A helical minibinder against a VOC domain protein from Marinomonas

The surface this binder covers on its target, a VOC domain-containing protein from Marinomonas, comprises one face of a helix, the hydrophobic loop leading into it, the end of the chain and some neighbouring loops. The binder has 68 residues and meets this surface with its first and third helices. All structures and binding effects here are computed from modelled interfaces, and none is measured.

Target sequence: MIKRFDGMVLTVSDVVRSQAFYKTVFNMEPITEGSCKGVRFEEQTIWLQSIGEELRHHALEGASHIVLLTILPPETLSEHFQSLQVELLEPPKDQGTFVMFLMHDLDRNLIAVKSLKQDD

Starting binder: SSIRAIAKRAFAPGYTDEELVEILQEDIPELERMLAEEDNSRERSNIKMLLMILRGKLARTIQRVANQ

Co-folded model of the target and the binder:
Amino acid sequence: MIKRFDGMVLTVSDVVRSQAFYKTVFNMEPITEGSCKGVRFEEQTIWLQSIGEELRHHALEGASHIVLLTILPPETLSEHFQSLQVELLEPPKDQGTFVMFLMHDLDRNLIAVKSLKQDD
Amino acid sequence: SSIRAIAKRAFAPGYTDEELVEILQEDIPELERMLAEEDNSRERSNIKMLLMILRGKLARTIQRVANQ
């Protein structure tokens, strides 16, 4: 039936600035396909649409919650986010097998980054 | 994995900035070599992410040494 999670649509105020944010913070690649712009990582795409031009009417700023997983250790991510002056919404939270970093994108969409504490 | 080991070493406490420059100047070419040989898309993505992070760390560390 369903083959895989292929992507999502995210509402943002400035598509080009949001592409740069996701590239800089998460190394996701900016893409353009026809009139649609987004960022890509692995086989997934986050399509970016402007407020008021979104295909899914009634999306509010900050309506989305994105959860990402990385194999990079928590100390690496902590310094990376600090060096980019990314404001964490709370101190990194130790949740057993991972540490969770909670932040906003440029439009207050919520991003949770799970960083594995130990090697698999 | 070897990229986690590289990351843990590069972010370990106790290095002077001069020592850290030397460590990062070894690690970045090693990651570049690993990327050139890696075929798995997930592993390539992980290597690319760490490269971006370490290149930024190196640039900042060099600046700190220069500002002493």
């Amino acid at each position: 039936m369903i083959k895989r999670f292929d992507g999502m649509v995210l509402t943002v105020s400035d598509v080009v600035r949001s592409q740069a944010f996701y590239k800089t913070v998460f190394n996701m690649e900016p893409i353009t396909e026809g009139s649609c712009k987004g960022v890509r990582f692995e086989e997934q795409t986050i399509w970016l649409q402007s407020i008021g031009e979104e295909l899914r009417h009634h999306a509010l700023e900050g309506a989305s919650h994105i959860v990402l997983l990385t194999i990079l250790p928590p100390e690496t991510l902590s310094e990376h986010f600090q060096s980019l002056q990314v404001e964490l919404l709370e101190p990194p939270k130790d949740q057993g097998t991972f540490v969770m970093f909670l932040m906003h994108d440029l439009d207050r969409n919520l991003i949770a980054v799970k960083s594995l504490k130990q090697d698999d | 994995s070897s990229i986690r080991a590289i990351a843990k070493r590069a972010f370990a406490p106790g290095y002077t900035d001069e020592e850290l420059v030397e460590i990062l100047q070894e690690d970045i070419p090693e990651l570049e070599r690993m990327l050139a040989e890696e075929d798995n898309s997930r592993e390539r993505s992980n290597i690319k992410m760490l490269l971006m992070i370490l290149r930024g760390k190196l640039a900042r560390t060099i600046q700190r040494v220069a500002n002493q």

The target's hydrophobic loop is Ile71, Leu72 and Pro73, and the helix after it presents Glu75, Thr76, Glu79, His80 and Ser83. Around these lie Phe26, Asn27, Glu42 and the terminal stretch from Leu116 to Asp119. Each mutant makes one replacement in the running best, which at first is the starting binder.

Mutant 1. With histidine in place of Arg4, the predicted interface is far worse than that of the running best. From the binder's first helix, the arginine hydrogen-bonds to the backbone of target Ile71, Leu116 and Lys117 and forms a salt bridge with Asp119. Histidine keeps the Ile71 bond and finds one to the Asp119 backbone, as does binder Ser1, but the salt bridge and the other bonds are lost. A short, mostly neutral ring seems unable to span a site that suits a long, charged hydrogen-bond donor.

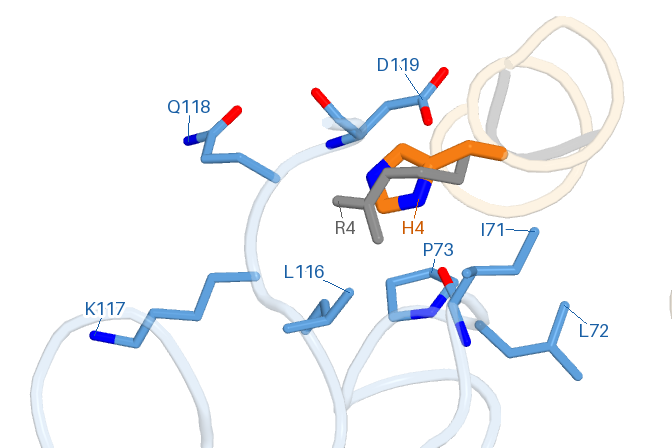
Histidine (new side chain, orange) in place of Arg4 (old side chain, gray), with target residues in blue, including Ile71, Leu116, Lys117 and Asp119. Here and below, any dashes link polar atoms that lie close in one sampled model; the text follows the consensus of the predictions, so the two can differ.

Mutant 2. The binder carrying serine in place of Arg4 is predicted to underperform the running best by a wide margin. Its position on the target is too uncertain for contacts to be read. Serine has neither the charge to pair with Asp119 nor the length to link the target's loop and terminal stretch, so an anchor has probably been removed.

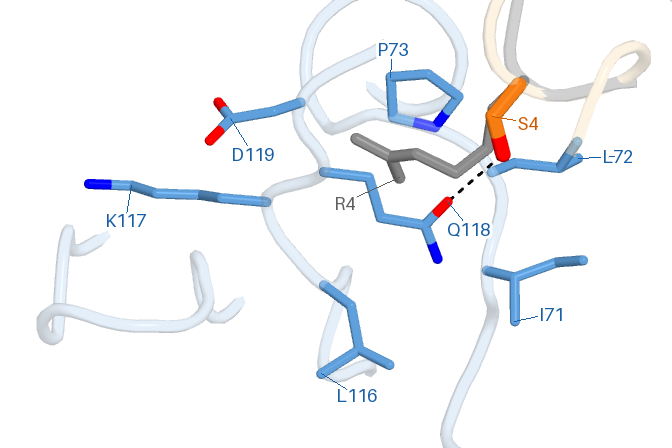
Serine in place of Arg4, with target Ile71, Pro73 and Leu116 to Asp119.

Mutant 3. With threonine in place of Arg4, the modelled interaction suffers. Threonine rests against target Ile71 and Gln118 but makes none of the arginine's polar bonds. Its methyl group may supply packing that serine cannot, though the contacts do not explain why it also fares better than histidine.

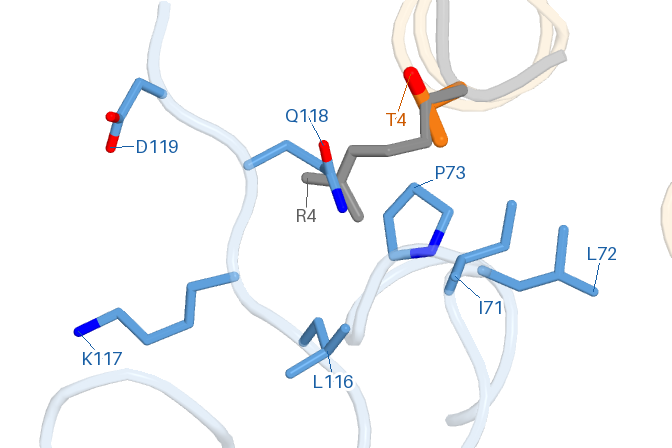
Threonine in place of Arg4, with target Ile71, Gln118 and Asp119.

Mutant 4. Arginine in place of Leu50 gives a predicted interface far worse than that of the running best. The leucine, in the binder's third helix, lies against target Leu72, and the mutant has no reliably modelled binding position. The likely cause is a charge forced into a hydrophobic contact, where it must shed water with no partner to compensate.

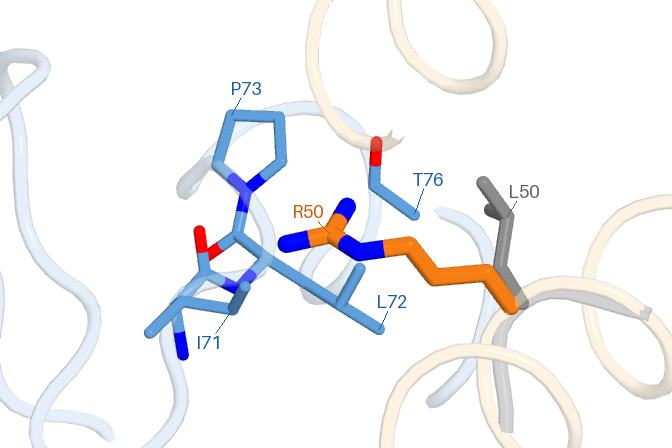
Arginine in place of Leu50, with the mutant laid onto the earlier design's pose beside target Ile71, Leu72, Pro73 and Thr76.

Mutant 5. Carrying leucine in place of Met52, the binder is expected to underperform the running best. Methionine reaches from the third helix to target Asn27, whereas leucine makes no lasting contact, and binder Arg60 also loses its packing against Ser83. Leucine is similarly hydrophobic but shorter and branched, and apparently cannot reach this edge of the site.

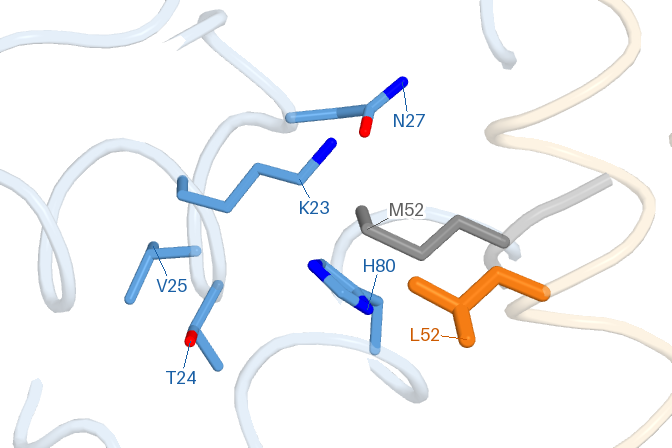
Leucine in place of Met52, with target Thr24, Val25 and Asn27.

Mutant 6. With alanine in place of Pro29, the predicted interaction benefits. The position is in the binder's second helix, and neither residue makes a persistent contact with the target, so contacts do not explain the gain. Alanine restores the backbone hydrogen-bond donor that proline lacks and may steady the fold. Ala29 is carried forward in the running best.

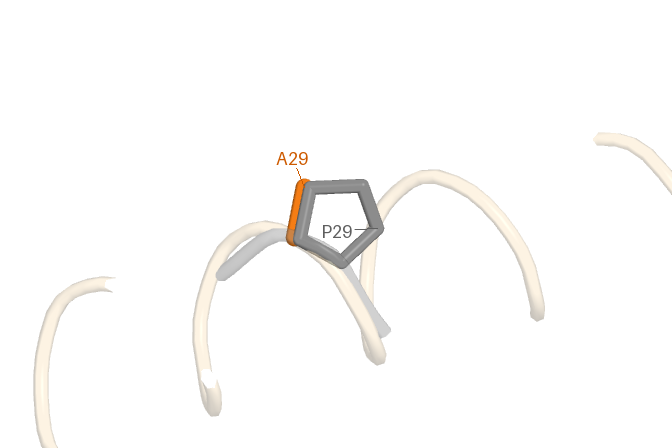
Alanine in place of Pro29, with no target residue near enough to be drawn.

Mutant 7. Histidine in place of Arg4, now alongside Ala29, gives a predicted interface worse than that of the running best. Histidine again bonds to the backbone of target Ile71 and Asp119 and preserves the packing against Pro73, Gln118 and Asp119. The penalty is smaller this time, but the salt bridge and the bonds to Leu116 and Lys117 are still missing, which suggests that packing cannot stand in for them.

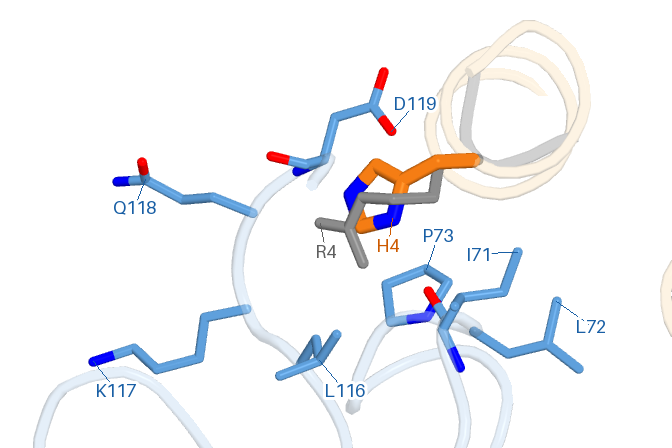
Histidine in place of Arg4 in the Ala29 binder, with target Ile71, Pro73 and Leu116 to Asp119.

Mutant 8. The binder with phenylalanine in place of Ala7 is predicted to fall far short of the running best. The alanine, one helical turn beyond Arg4, sits against target Pro73. With phenylalanine, no dependable arrangement of the complex emerges. A gap that a methyl group fills probably has no room for an aromatic ring.

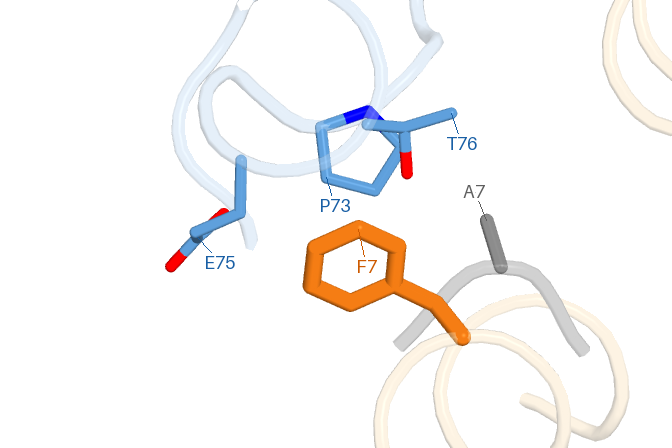
Phenylalanine in place of Ala7, with target Pro73, Glu75 and Thr76.

Mutant 9. With phenylalanine in place of the binder's Arg42, the computed interaction suffers. In the running best, this third-helix arginine lies against the target's Glu42 and forms a salt bridge with it. Phenylalanine keeps the packing and also touches Ile71, while binder Met49 gains contact with His80. The added packing does not appear to repay the loss of the charge pair.

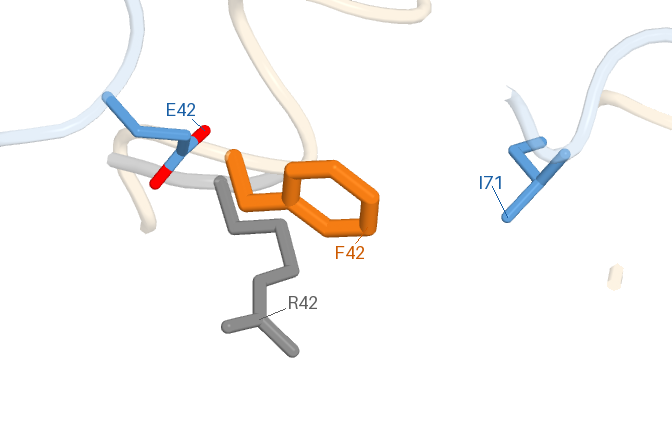
Phenylalanine in place of binder Arg42, with target Glu42 and Ile71.

Mutant 10. For isoleucine in place of Arg42, the predicted interface is far worse than that of the running best. Isoleucine touches target Glu42 but forms no salt bridge, and binder Arg4 shifts its packing from Gln118 to Leu116. Both hydrophobic replacements leave the glutamate without its positive partner, and isoleucine may fare worse because it also misses Ile71.

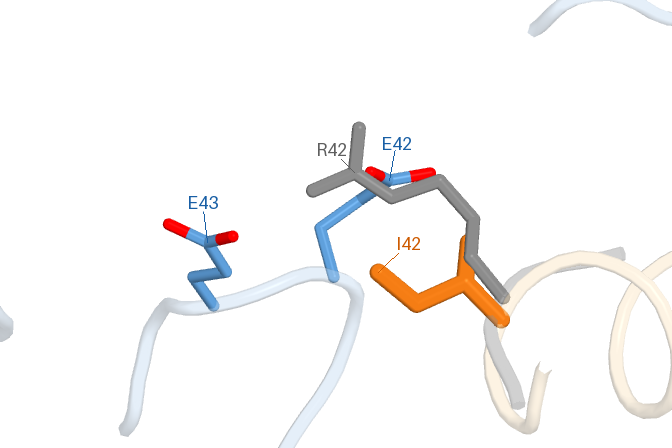
Isoleucine in place of binder Arg42, with the old binder laid onto the new pose beside target Glu42 and Glu43.

Mutant 11. The binder carrying histidine in place of Phe11 is predicted to outperform the running best. Phenylalanine, in the first helix, lies across target Glu75, Thr76 and Glu79, a polar surface for so oily a ring. Histidine preserves that packing and adds hydrogen bonds to Thr76 and Glu79. The gain plausibly comes from keeping a flat ring while giving these polar groups a partner. His11 joins Ala29 in the running best.

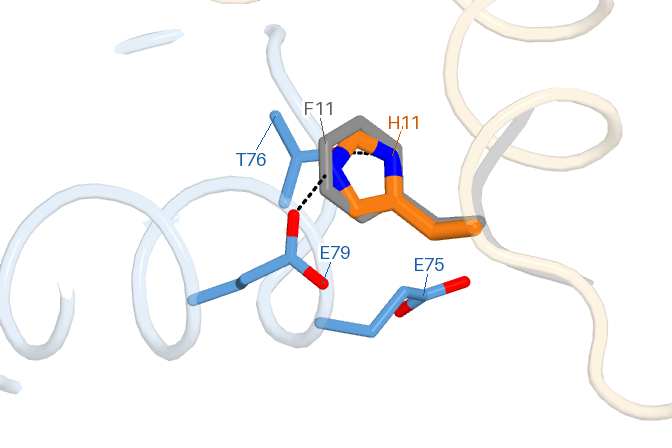
Histidine in place of Phe11, with target Glu75, Thr76 and Glu79.

Mutant 12. With methionine in place of Arg60, the modelled interaction suffers greatly. Late in the third helix, the arginine both touches target Ser83 and hydrogen-bonds to it. Methionine retains only the packing. It also removes a positive charge near Glu79, with which Arg60 paired in the starting design, so the cost may be electrostatic as well.

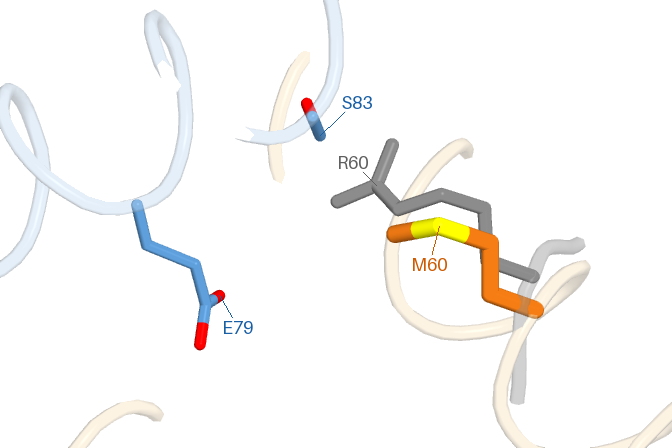
Methionine in place of Arg60, with target Glu79 and Ser83.

Mutant 13. Histidine in place of Met52 yields a predicted interface better than that of the running best. Methionine touches only target Asn27, while histidine also lies against Thr24 and hydrogen-bonds to its backbone. The backbone of binder Lys48 gains a bond to Asn27, although His11 loses its bond to Glu79. Taken with the leucine mutant, this suggests that the site rewards reach and polar bonding more than hydrophobicity. His52 is carried forward with His11 and Ala29.

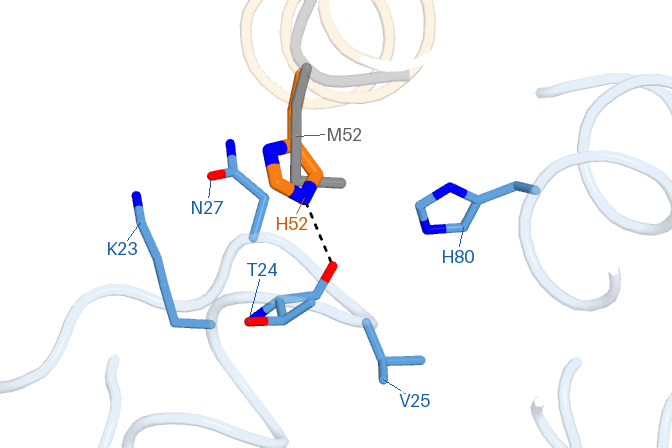
Histidine in place of Met52, with target Lys23, Thr24 and Asn27.

Mutant 14. With leucine in place of Arg4, the binder is expected to underperform the running best severely. Leucine settles against target Ile71, Pro73 and Gln118 but can make none of the arginine's side-chain hydrogen bonds or its salt bridge. Binder Ile3 and Lys8 lose their packing, and at target Glu79 the His11 bond returns while a salt bridge from Arg60 disappears. These wider changes suggest that Arg4 helps to seat the whole binder.

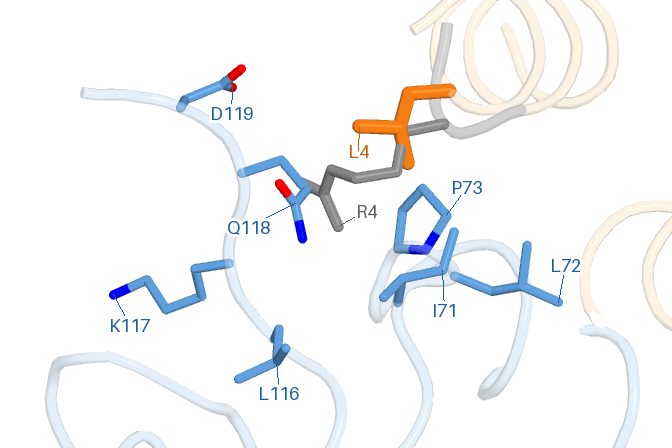
Leucine in place of Arg4, with target Ile71, Pro73, Gln118 and Asp119.

Mutant 15. With isoleucine in place of Lys57, the predicted interaction suffers heavily. The lysine forms a salt bridge from the third helix to target Glu79, which isoleucine merely touches. Arg60 loses its bridge to the same glutamate, and binder Arg4 and Arg42 lose some packing. New contacts elsewhere, including hydrogen bonds from Ser45 to target Glu42 and from His52 to the Lys23 backbone, seem a poor exchange for leaving Glu79 without a charged partner.

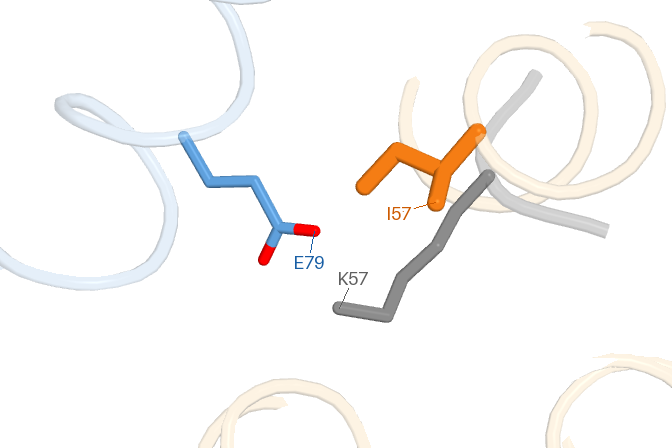
Isoleucine in place of Lys57, with target Glu79.

Mutant 16. For threonine in place of Lys48, the predicted interface is worse than that of the running best. The hydrogen bond to target Asn27 comes from the binder's backbone and survives, so local contacts do not explain the result. At target Glu79, the Arg60 salt bridge again gives way to a bond from His11. Threonine branches close to the backbone and suits helices less well than lysine, which may unsettle the third helix.

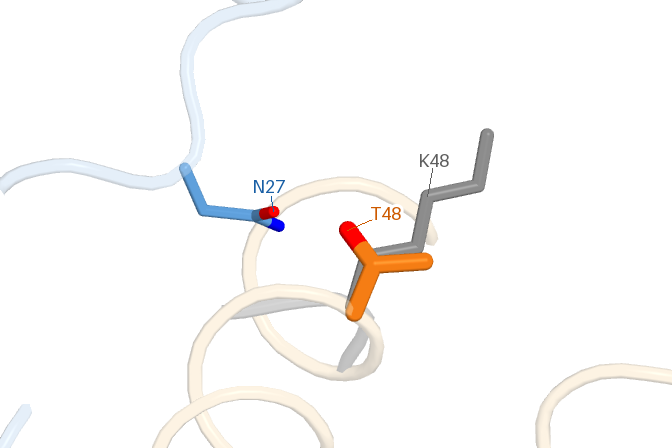
Threonine in place of Lys48, with target Asn27.

Mutant 17. The binder bearing asparagine in place of Ile53 is predicted to bind far less well than the running best. Isoleucine nestles against target Thr76 and His80 in the middle of the interface, and the mutant cannot be placed on the target with any certainty. Although both target residues are polar, this sheltered position probably needs hydrophobic bulk, which a small amide lacks.

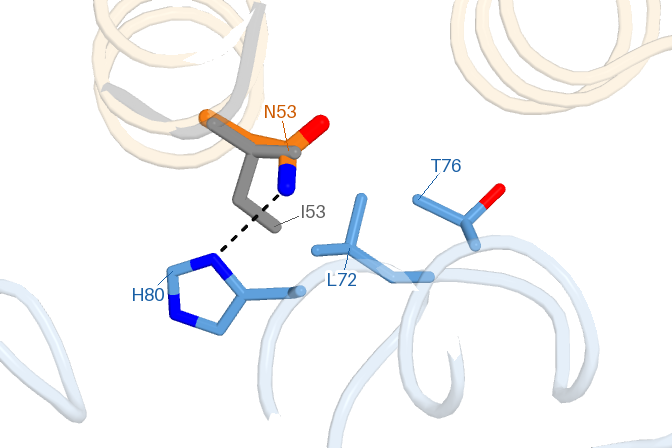
Asparagine in place of Ile53, with target Leu72, Thr76 and His80.

Mutant 18. With glutamate in place of Arg4, the computed interaction suffers greatly. Glutamate touches target Ile71 and Gln118, but the backbone hydrogen bonds and the Asp119 salt bridge vanish. At Glu79, the His11 bond once more replaces the Arg60 bridge. A carboxylate cannot donate to backbone carbonyls and is likely to repel Asp119.

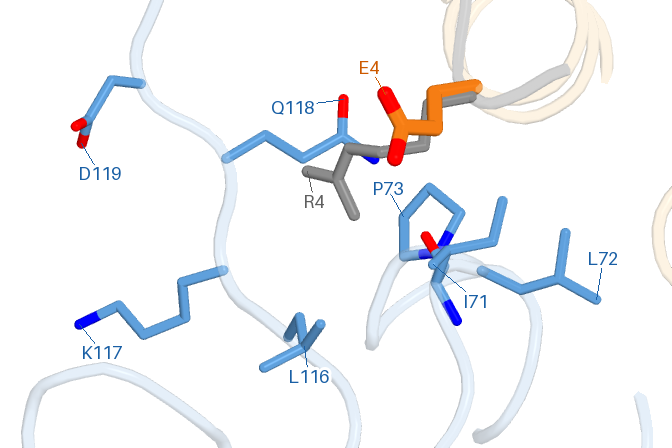
Glutamate in place of Arg4, with target Ile71, Gln118 and Asp119.

Mutant 19. Phenylalanine in place of Lys8 gives a predicted interface worse than that of the running best. Both side chains rest on target Pro73 from the first helix, so the ring gains no new partner, and the same exchange of His11 for Arg60 occurs at Glu79. The local packing does not explain the decline, though removing a positive charge near target Glu75 may contribute.

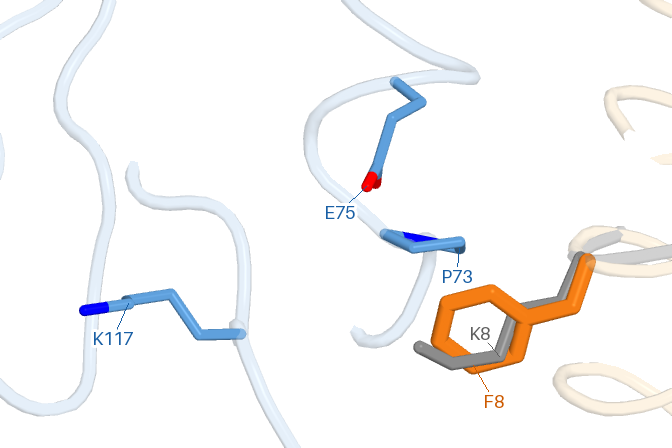
Phenylalanine in place of Lys8, with target Pro73, Glu75 and Lys117.

The best design overall is mutant 13, with histidine in place of Phe11, alanine in place of Pro29 and histidine in place of Met52. Its interface is modelled with confidence, and it is predicted to bind far better than the starting binder.

Final binder: SSIRAIAKRAHAPGYTDEELVEILQEDIAELERMLAEEDNSRERSNIKMLLHILRGKLARTIQRVANQ

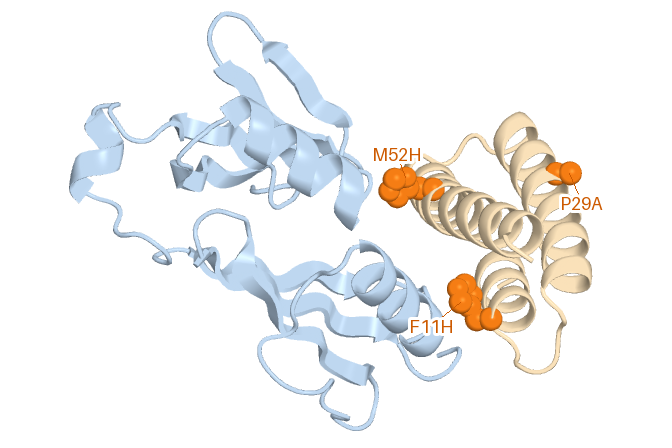
The whole final complex, with the target in pale blue, the binder in pale orange and the side chains that differ from the start as orange spheres.

Against this target, the predictions favor a close-fitting hydrophobic centre with positive and hydrogen-bonding groups around it. At the centre, binder Leu50 meets target Leu72, Ile53 meets Thr76 and His80, and the small Ala7 fits against Pro73. Charge at position 50, a small polar residue at 53 and bulk at 7 are all strongly disfavored.

Around the centre, the predictions favor long, positive side chains. Binder Arg4 ties the target's Ile71 loop to its terminal stretch and pairs with Asp119, and no replacement tried matches it. Lys57 and Arg60 serve target Glu79 and Ser83, and Arg42 faces target Glu42. Hydrophobic replacements at these positions are best avoided even when they preserve packing, and lysine is preferred to the alternatives tried at 8 and 48. Where the binder meets the polar surfaces at target Thr76 and Thr24, the predictions favor histidine at positions 11 and 52, a ring that can both pack and hydrogen-bond. Away from the interface, they favor alanine over proline at position 29, probably for a steadier helix.